Interviewer: The target is the phosphocarrier protein HPr from Psittacicella.

Target sequence: MTVSKDLIITAPHGIHMRPATAFAKAAKEFESKVTITAAGETVSAKSPVKIISLNLAKDTAITLTCDGADEEKALETLSALINTLE

Starting binder: NEENMSEEERLERELRRAKEHLRRLKIILRNVIRRLRRLGSSASEELREFFRLVIEEIRRTIRRIRRLERALQ

Predicted complex (target, then binder):
């Protein structure tokens, strides 16, 4: 089973090295597979390099997807987290 | 054949995506190298580790590209 949520990146400078690293670390705490999709590209959110490769600027629409035993907790936690990082 | 064209088209799309990913990684690598050169011995371990992860992802992507090229030829 898979759960997803659509979000808008509100961080003024987007998701660069520090927020990408912090997010990937948080995602690694969950057993679920965690992916981010932007503009038709999907990457693992457990890799800061892959997150940065999406070039997530402010106002970019993304879909956060979690698939696994803890998918709902992962989605709730990570969707609340992504726009708090700076 | 239509079935063969569809599979070949899928592989070509995957190859195009892999090449675009590699292009983005090269830009990321250039920016990281620029930061490492500017900071020298003052560069953080976080930045050095990120550099290593970028290199690893580039190598992985090159291997994927070569596999896809072989599958199309």
């Amino acid at each position: 089973m898979t759960v997803s949520k659509d979000l808008i990146i509100t961080a003024p400078h987007g998701i660069h090295m520090r927020p990408a690293t912090a997010f990937a670390k948080a995602a690694k705490e969950f057993e679920s597979k965690v992916t981010i999709t932007a503009a038709g590209e999907t990457v693992s959110a457990k890799s800061p390099v892959k997150i940065i490769s999406l070039n997530l600027a402010k106002d970019t629409a993304i879909t956060l997807t979690c698939d696994g035993a803890d998918e709902e907790k992962a989605l709730e936690t990570l969707s609340a987290l992504i726009n708090t990082l700076e | 054949n239509e079935e063969n064209m569809s599979e070949e088209e899928r592989l070509e799309r995957e190859l195009r995506r892999a090449k675009e990913h590699l292009r983005r990684l090269k830009i990321i690598l250039r920016n990281v190298i620029r930061r490492l050169r500017r900071l020298g011995s003052s560069a953080s371990e976080e930045l050095r580790e990120f550099f290593r992860l970028v290199i690893e992802e580039i190598r992985r992507t090159i291997r994927r590209i070569r596999r896809l090229e072989r599958a199309l030829q």

Designer: Every structure here, and every verdict on whether binding rises, falls or holds, is computed rather than measured.

Interviewer: The first step changes the binder's glutamate 20 to aspartate and glutamate 57 to arginine. What happens?

Designer: Glu20 has no steady target contact, while Glu57, on the second helix, rests against the target's Val49 and Lys50. The variant is expected to be a much weaker binder, and no reliable pose emerges. A positive arginine beside Lys50 is the likely problem, though the substitutions come together.

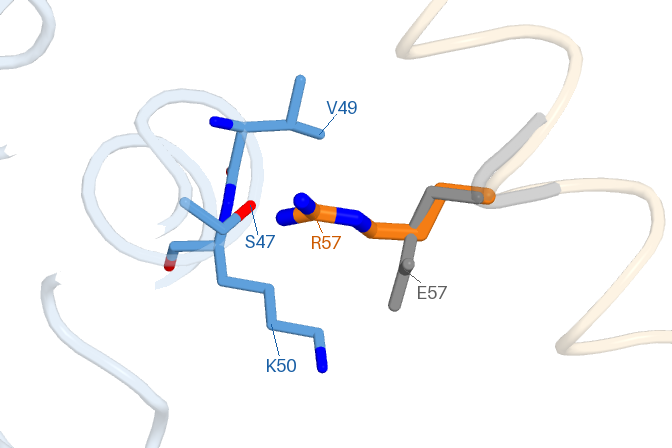
Glutamate 57 to arginine, overlaid on the earlier pose near Ser47, Val49 and Lys50, with the old side chain gray, the new one orange and target residues blue. These views use one predicted model apiece and draw its polar contacts as dashes; the text goes by what most predictions agree on, which may be fewer bonds.

Interviewer: What about glutamate 3 to alanine with methionine 5 to leucine?

Designer: Both sit in a binder loop with no lasting hold on the target. Predicted binding is about the same. The new residues make no steady contact either, and the starting design stays.

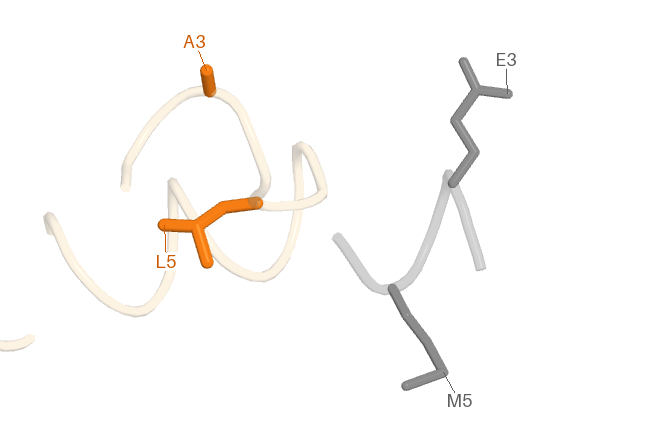
Glutamate 3 to alanine and methionine 5 to leucine, with no target residue close enough to draw.

Interviewer: And phenylalanine 50 to alanine?

Designer: Phe50, on the second helix, nestles against the target's Met17, Pro48, Val49 and Ile52. The result is a far poorer predicted binder, without a dependable pose. Alanine's methyl group presumably cannot cover the hydrophobic patch that the ring fills.

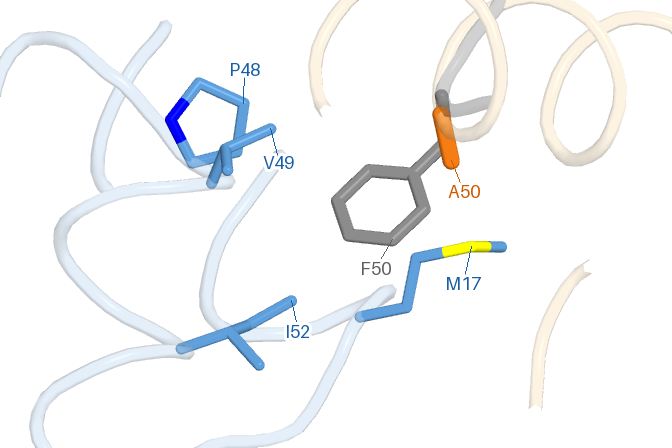
Phenylalanine 50 to alanine, overlaid on the earlier pose near Met17, Pro48, Val49 and Ile52.

Interviewer: Suppose we change arginine 17 to serine and glutamate 57 to tryptophan.

Designer: Arg17, on the first helix, hydrogen-bonds to the backbone of the target's Gly40, and Glu57 lies against Val49 and Lys50. This is expected to be a much weaker binder, and its placement is uncertain. Serine may be too short to reach Gly40, or tryptophan may crowd the surface; this step cannot separate them.

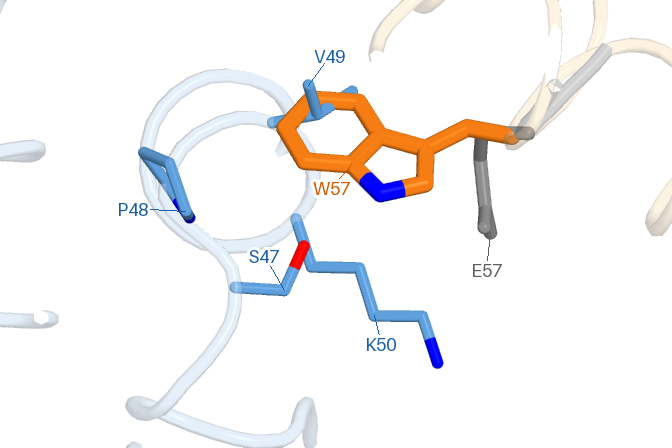
Glutamate 57 to tryptophan, overlaid on the earlier pose near Ser47, Pro48, Val49 and Lys50.

Interviewer: How do phenylalanine 51 to histidine and leucine 53 to methionine fare?

Designer: On the second helix, Phe51 has no steady contact and Leu53 only grazes the target's Pro48 and Val49. Predicted binding is essentially unchanged. Met53 settles against Pro48 without evident benefit, and His51 stays out of contact. Neither is kept.

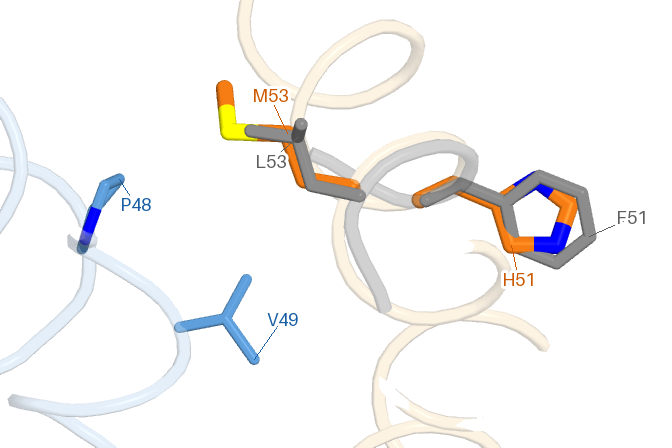
Leucine 53 to methionine and phenylalanine 51 to histidine, with the target's Pro48 and Val49.

Interviewer: Next is glutamate 20 to glycine with histidine 21 to leucine.

Designer: Both are on the first helix, where Glu20 has no steady partner and His21 brushes the target's Ser53. The pair gives a better predicted binder and becomes the best design so far. Gly20 makes no steady contact and Leu21 still only brushes Ser53, but the binder's Glu57 gains a salt bridge with Lys50. The helices may sit more favorably, though neither substitution can be credited alone.

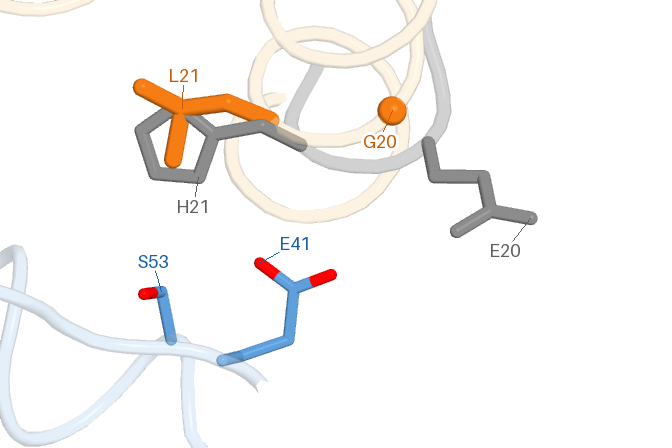
Histidine 21 to leucine and glutamate 20 to glycine, with the target's Glu41 and Ser53.

Interviewer: What does glutamate 57 to arginine do by itself?

Designer: Glu57 now both leans on the target's Val49 and Lys50 and pairs with the lysine's charge. Against the best design so far, the variant is a far poorer predicted binder. It has no trustworthy pose, probably because attraction to Lys50 turns into repulsion. This substitution alone could account for the first step's result.

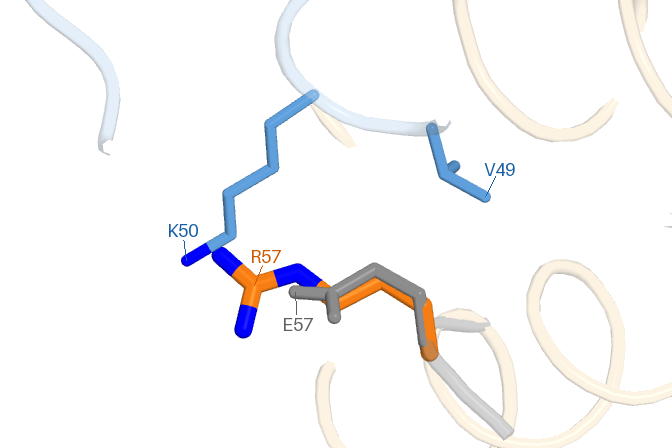
Glutamate 57 to arginine, overlaid on the earlier pose near Val49 and Lys50.

Interviewer: And arginine 24 to glutamine with phenylalanine 50 to methionine?

Designer: Arg24, on the first helix, forms a salt bridge with the target's Glu41, lies against Ser53 and hydrogen-bonds to its backbone. Phe50 covers the hydrophobic patch. The variant is expected to be a weaker binder. Gln24 hydrogen-bonds to the target's Asn55 instead, and Met50 keeps Met17, Pro48 and Ile52 but loses Val49. The binder's Leu53 moves against Pro48. Losing the charge, the ring or both could explain the decline.

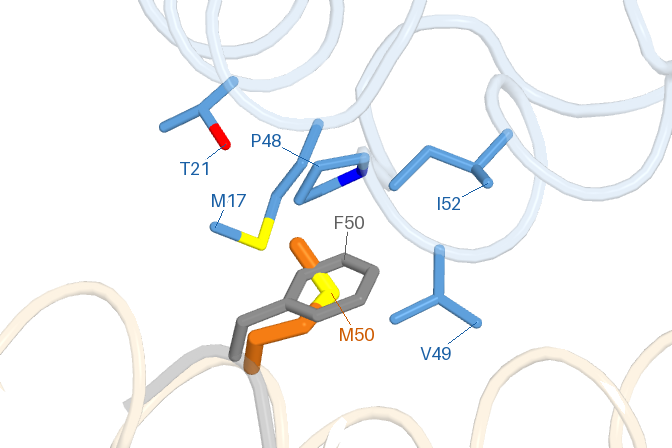
Phenylalanine 50 to methionine, with the target's Met17, Thr21, Pro48, Val49 and Ile52.

Interviewer: What comes of leucine 53 to phenylalanine?

Designer: Leu53 just skims the target's Pro48 and Val49. The substitution makes a poorer predicted binder. Phe53 only skims Val49, so the contacts explain little. Since flexible methionine is tolerated in its paired step, a rigid ring may fit this edge awkwardly.

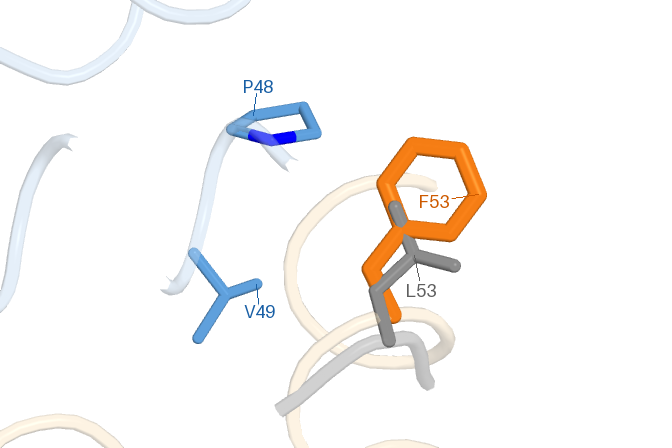
Leucine 53 to phenylalanine, with the target's Pro48 and Val49.

Interviewer: Take glutamate 46 to aspartate and glutamate 57 to tyrosine.

Designer: Glu46, on the second helix, lightly touches the target's Arg18, and Glu57 holds Val49 and Lys50. The variant is expected to be a much weaker binder, with no convincing pose. Tyrosine cannot supply the salt bridge to Lys50, a plausible cause, although the shorter Asp46 may contribute.

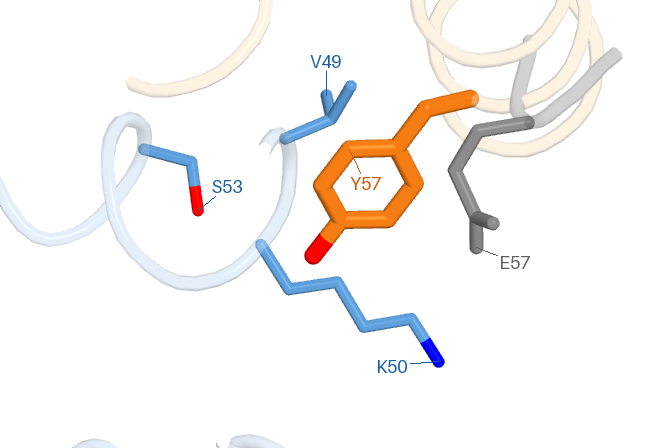
Glutamate 57 to tyrosine, with the target's Val49, Lys50 and Ser53.

Interviewer: How about glutamate 14 to histidine and isoleucine 28 to valine?

Designer: On the first helix, Glu14 has no steady contact, while Ile28 sits against the target's Ile52 and Ser53. This is a far better predicted binder, and both substitutions carry forward. His14 remains out of contact and Val28 keeps the same partners. Meanwhile, the binder's Leu21 now rests on Lys50, and Arg24 rests on Glu41. The smaller valine may let the helix settle closer, but its effect is not isolated from that of His14.

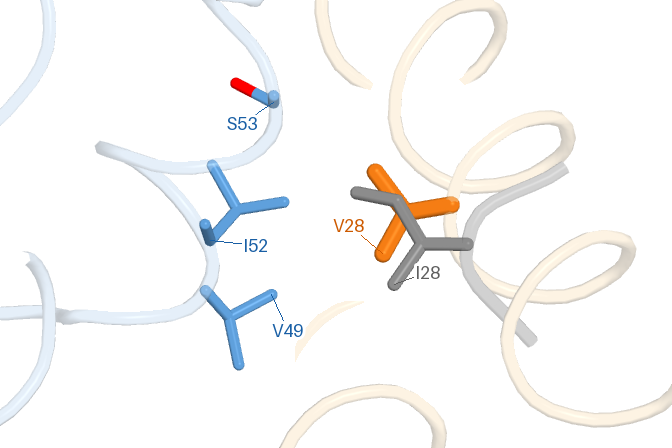
Isoleucine 28 to valine, with the target's Val49, Ile52 and Ser53.

Interviewer: What follows from leucine 21 to histidine and leucine 25 to asparagine?

Designer: Leu21 lies on the target's Lys50, and Leu25, a helical turn away, grazes Val49 and Ser53. Together they yield a much poorer predicted binder. His21 leaves Lys50 and only brushes Ser53, while Asn25 grazes the same residues as before. The binder's Leu47 gains contact with Met17 and Phe50 with Pro48, but Glu57 loses its salt bridge. Polar side chains seem ill suited here, though either could be responsible.

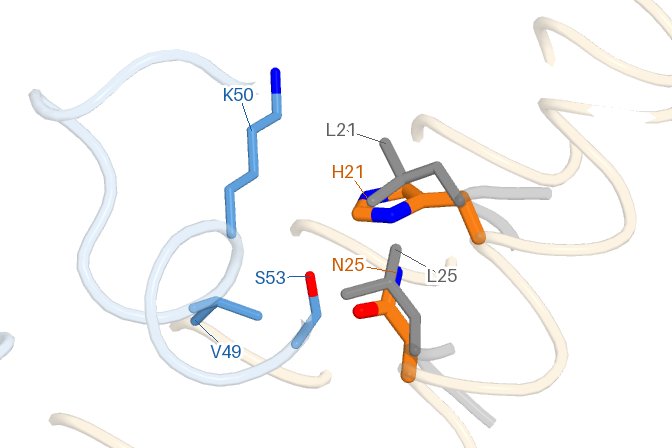
Leucine 21 to histidine and leucine 25 to asparagine, with the target's Val49, Lys50 and Ser53.

Interviewer: And isoleucine 27 to threonine?

Designer: Ile27 is on the first helix, without a steady target contact. The variant is a comparable predicted binder. Thr27 has no such contact either, which probably explains the indifference, and it is not adopted.

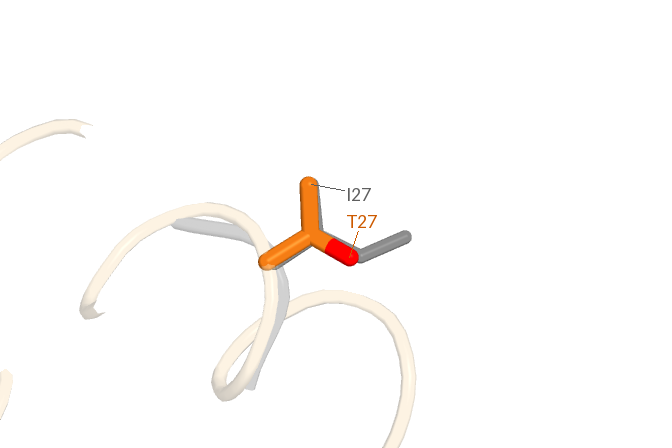
Isoleucine 27 to threonine, with no target residue close enough to draw.

Interviewer: Consider arginine 24 to leucine with phenylalanine 50 to serine.

Designer: Arg24 contacts the target's Glu41 and Ser53, forming a salt bridge with the glutamate, and Phe50 lies on Met17, Val49 and Ile52. The result is expected to be a far weaker binder, and no pose is well defined. Leucine cannot pair with a charge, and serine, like alanine earlier, probably leaves the hydrophobic patch uncovered. Their separate shares are unknown.

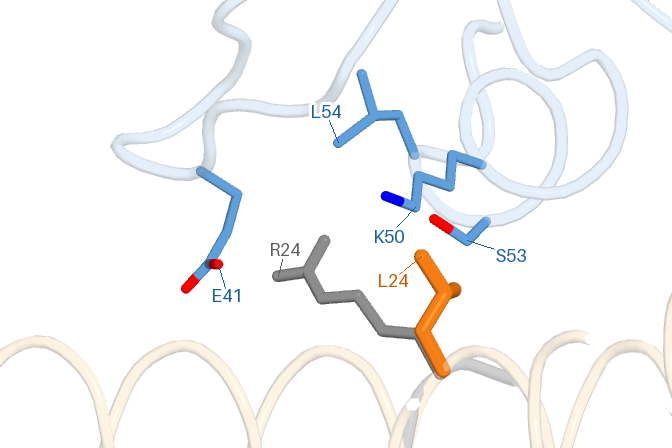
Arginine 24 to leucine, overlaid on the earlier pose near Glu41, Lys50, Ser53 and Leu54.

Interviewer: What about glutamate 46 to aspartate, paired with glutamate 57 to arginine?

Designer: In the best design so far, Glu46 forms a salt bridge with the target's Arg18, and Glu57 forms one with Lys50 while touching Val49. This is a much poorer predicted binder, lacking a reliable pose. Arg57 disrupts the model by itself in an earlier step, so little can be inferred about Asp46.

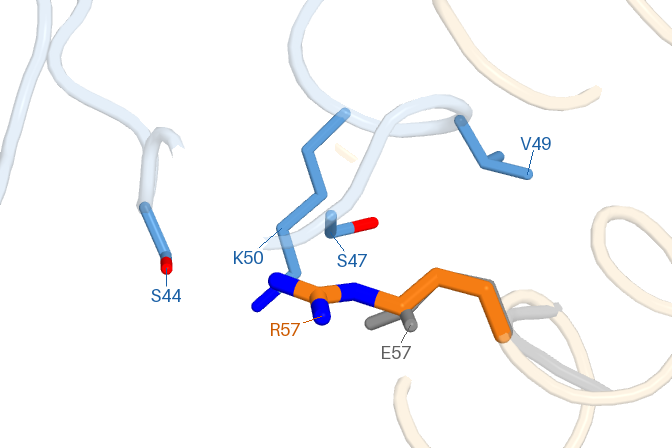
Glutamate 57 to arginine, overlaid on the earlier pose near Ser44, Ser47, Val49 and Lys50.

Interviewer: How does leucine 21 to lysine turn out?

Designer: Leu21 rests against the target's Lys50. With lysine there, the design is expected to be a much weaker binder. The pose shifts: Lys21 lies on Ser53, and the binder's Arg24 abandons Glu41 and Ser53 for Asn55. New contacts from Phe50 to Pro48 and Leu53 to Val49 do not compensate. Leucine probably suits the hydrocarbon stem of Lys50, whereas another positive charge is repelled.

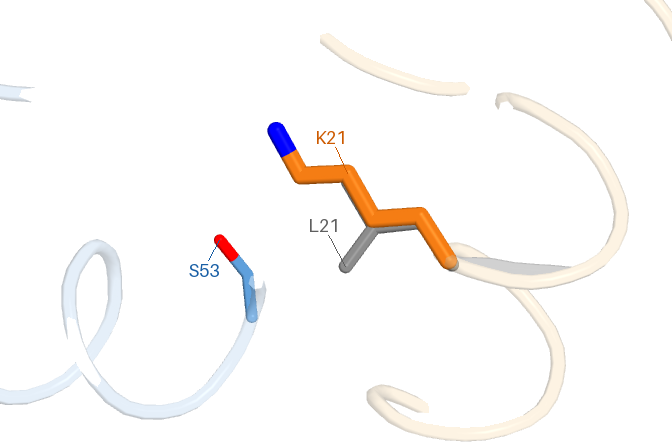
Leucine 21 to lysine, with the old binder overlaid on the new pose near the target's Ser53.

Interviewer: And leucine 25 to valine?

Designer: Leu25 makes only glancing contact with the target's Val49 and Ser53. Valine gives a better predicted binder, now the best design so far. Val25 sits properly against Val49, and the binder's Phe50 regains Pro48. A shorter side chain that remains hydrophobic seems to let the surfaces fit more snugly.

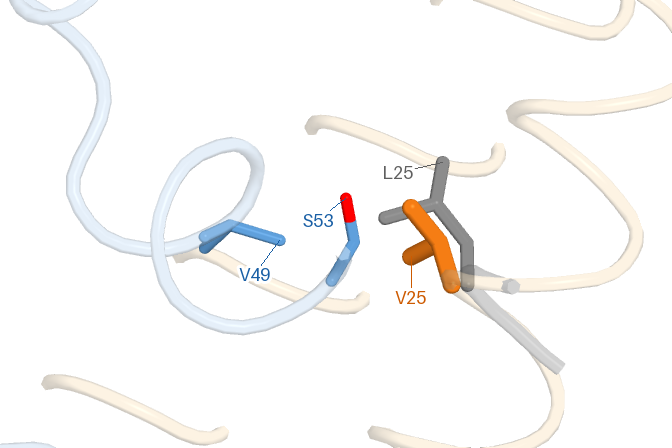
Leucine 25 to valine, with the target's Val49 and Ser53.

Interviewer: What happens with leucine 21 to histidine and leucine 53 to glutamate?

Designer: Leu21 lies against the target's Lys50, and Leu53 skims Pro48 and Val49. The variant is a far poorer predicted binder, with no credible pose. Histidine may give up the packing on Lys50, and glutamate brings a charge beside hydrophobic residues; either could matter.

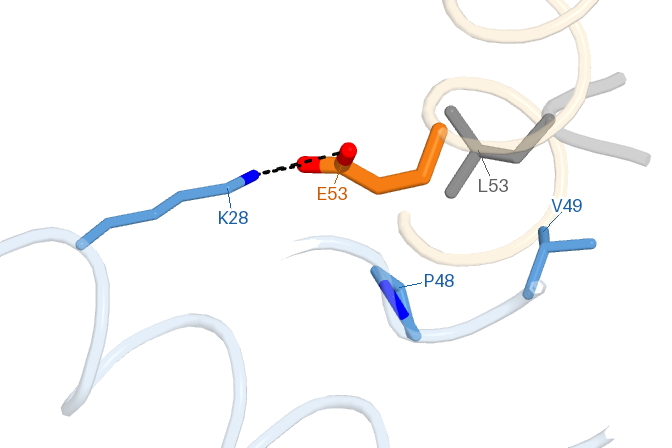
Leucine 53 to glutamate, with the target's Lys28, Pro48 and Val49.

Interviewer: Which design comes out best overall?

Designer: The one combining glutamate 14 to histidine, glutamate 20 to glycine, histidine 21 to leucine, leucine 25 to valine and isoleucine 28 to valine. It is expected to be a much stronger binder than the starting design, and its interface is modelled with confidence.

Its sequence is: NEENMSEEERLERHLRRAKGLLRRVKIVLRNVIRRLRRLGSSASEELREFFRLVIEEIRRTIRRIRRLERALQ

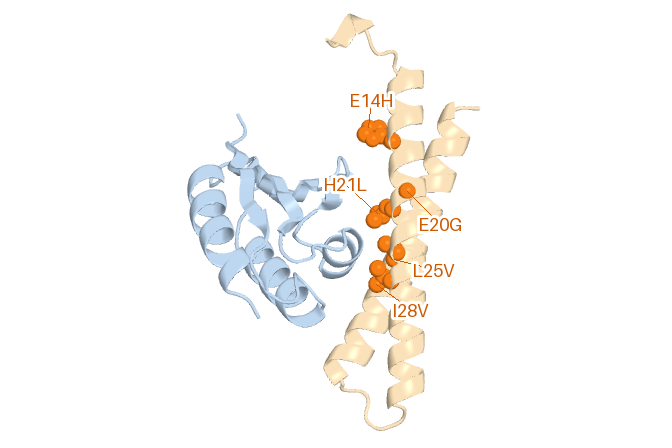
The whole final complex, with the target pale blue, the binder pale orange and side chains that differ from the start as orange spheres.

Interviewer: So what does this target want from a binder?

Designer: The predictions favor a hydrophobic center with matched charges beside it. A large nonpolar side chain, the binder's Phe50, covers the target's Met17, Pro48, Val49 and Ile52. Compact valines surround it, with Val25 and Val54 on Val49, and Val28 on Ile52 and Ser53. The target's Lys50 is best met by nonpolar Leu21 and acidic Glu57, while the binder's positive Arg24 pairs with Glu41 and hydrogen-bonds to the backbone of Ser53.

The predictions disfavor a small residue at binder position 50, a positive charge at 21 or 57, and phenylalanine at 53. Aromatics at 57, histidine at 21, asparagine at 25, glutamate at 53 and loss of Arg24 also look unfavorable, though that evidence comes only from paired substitutions.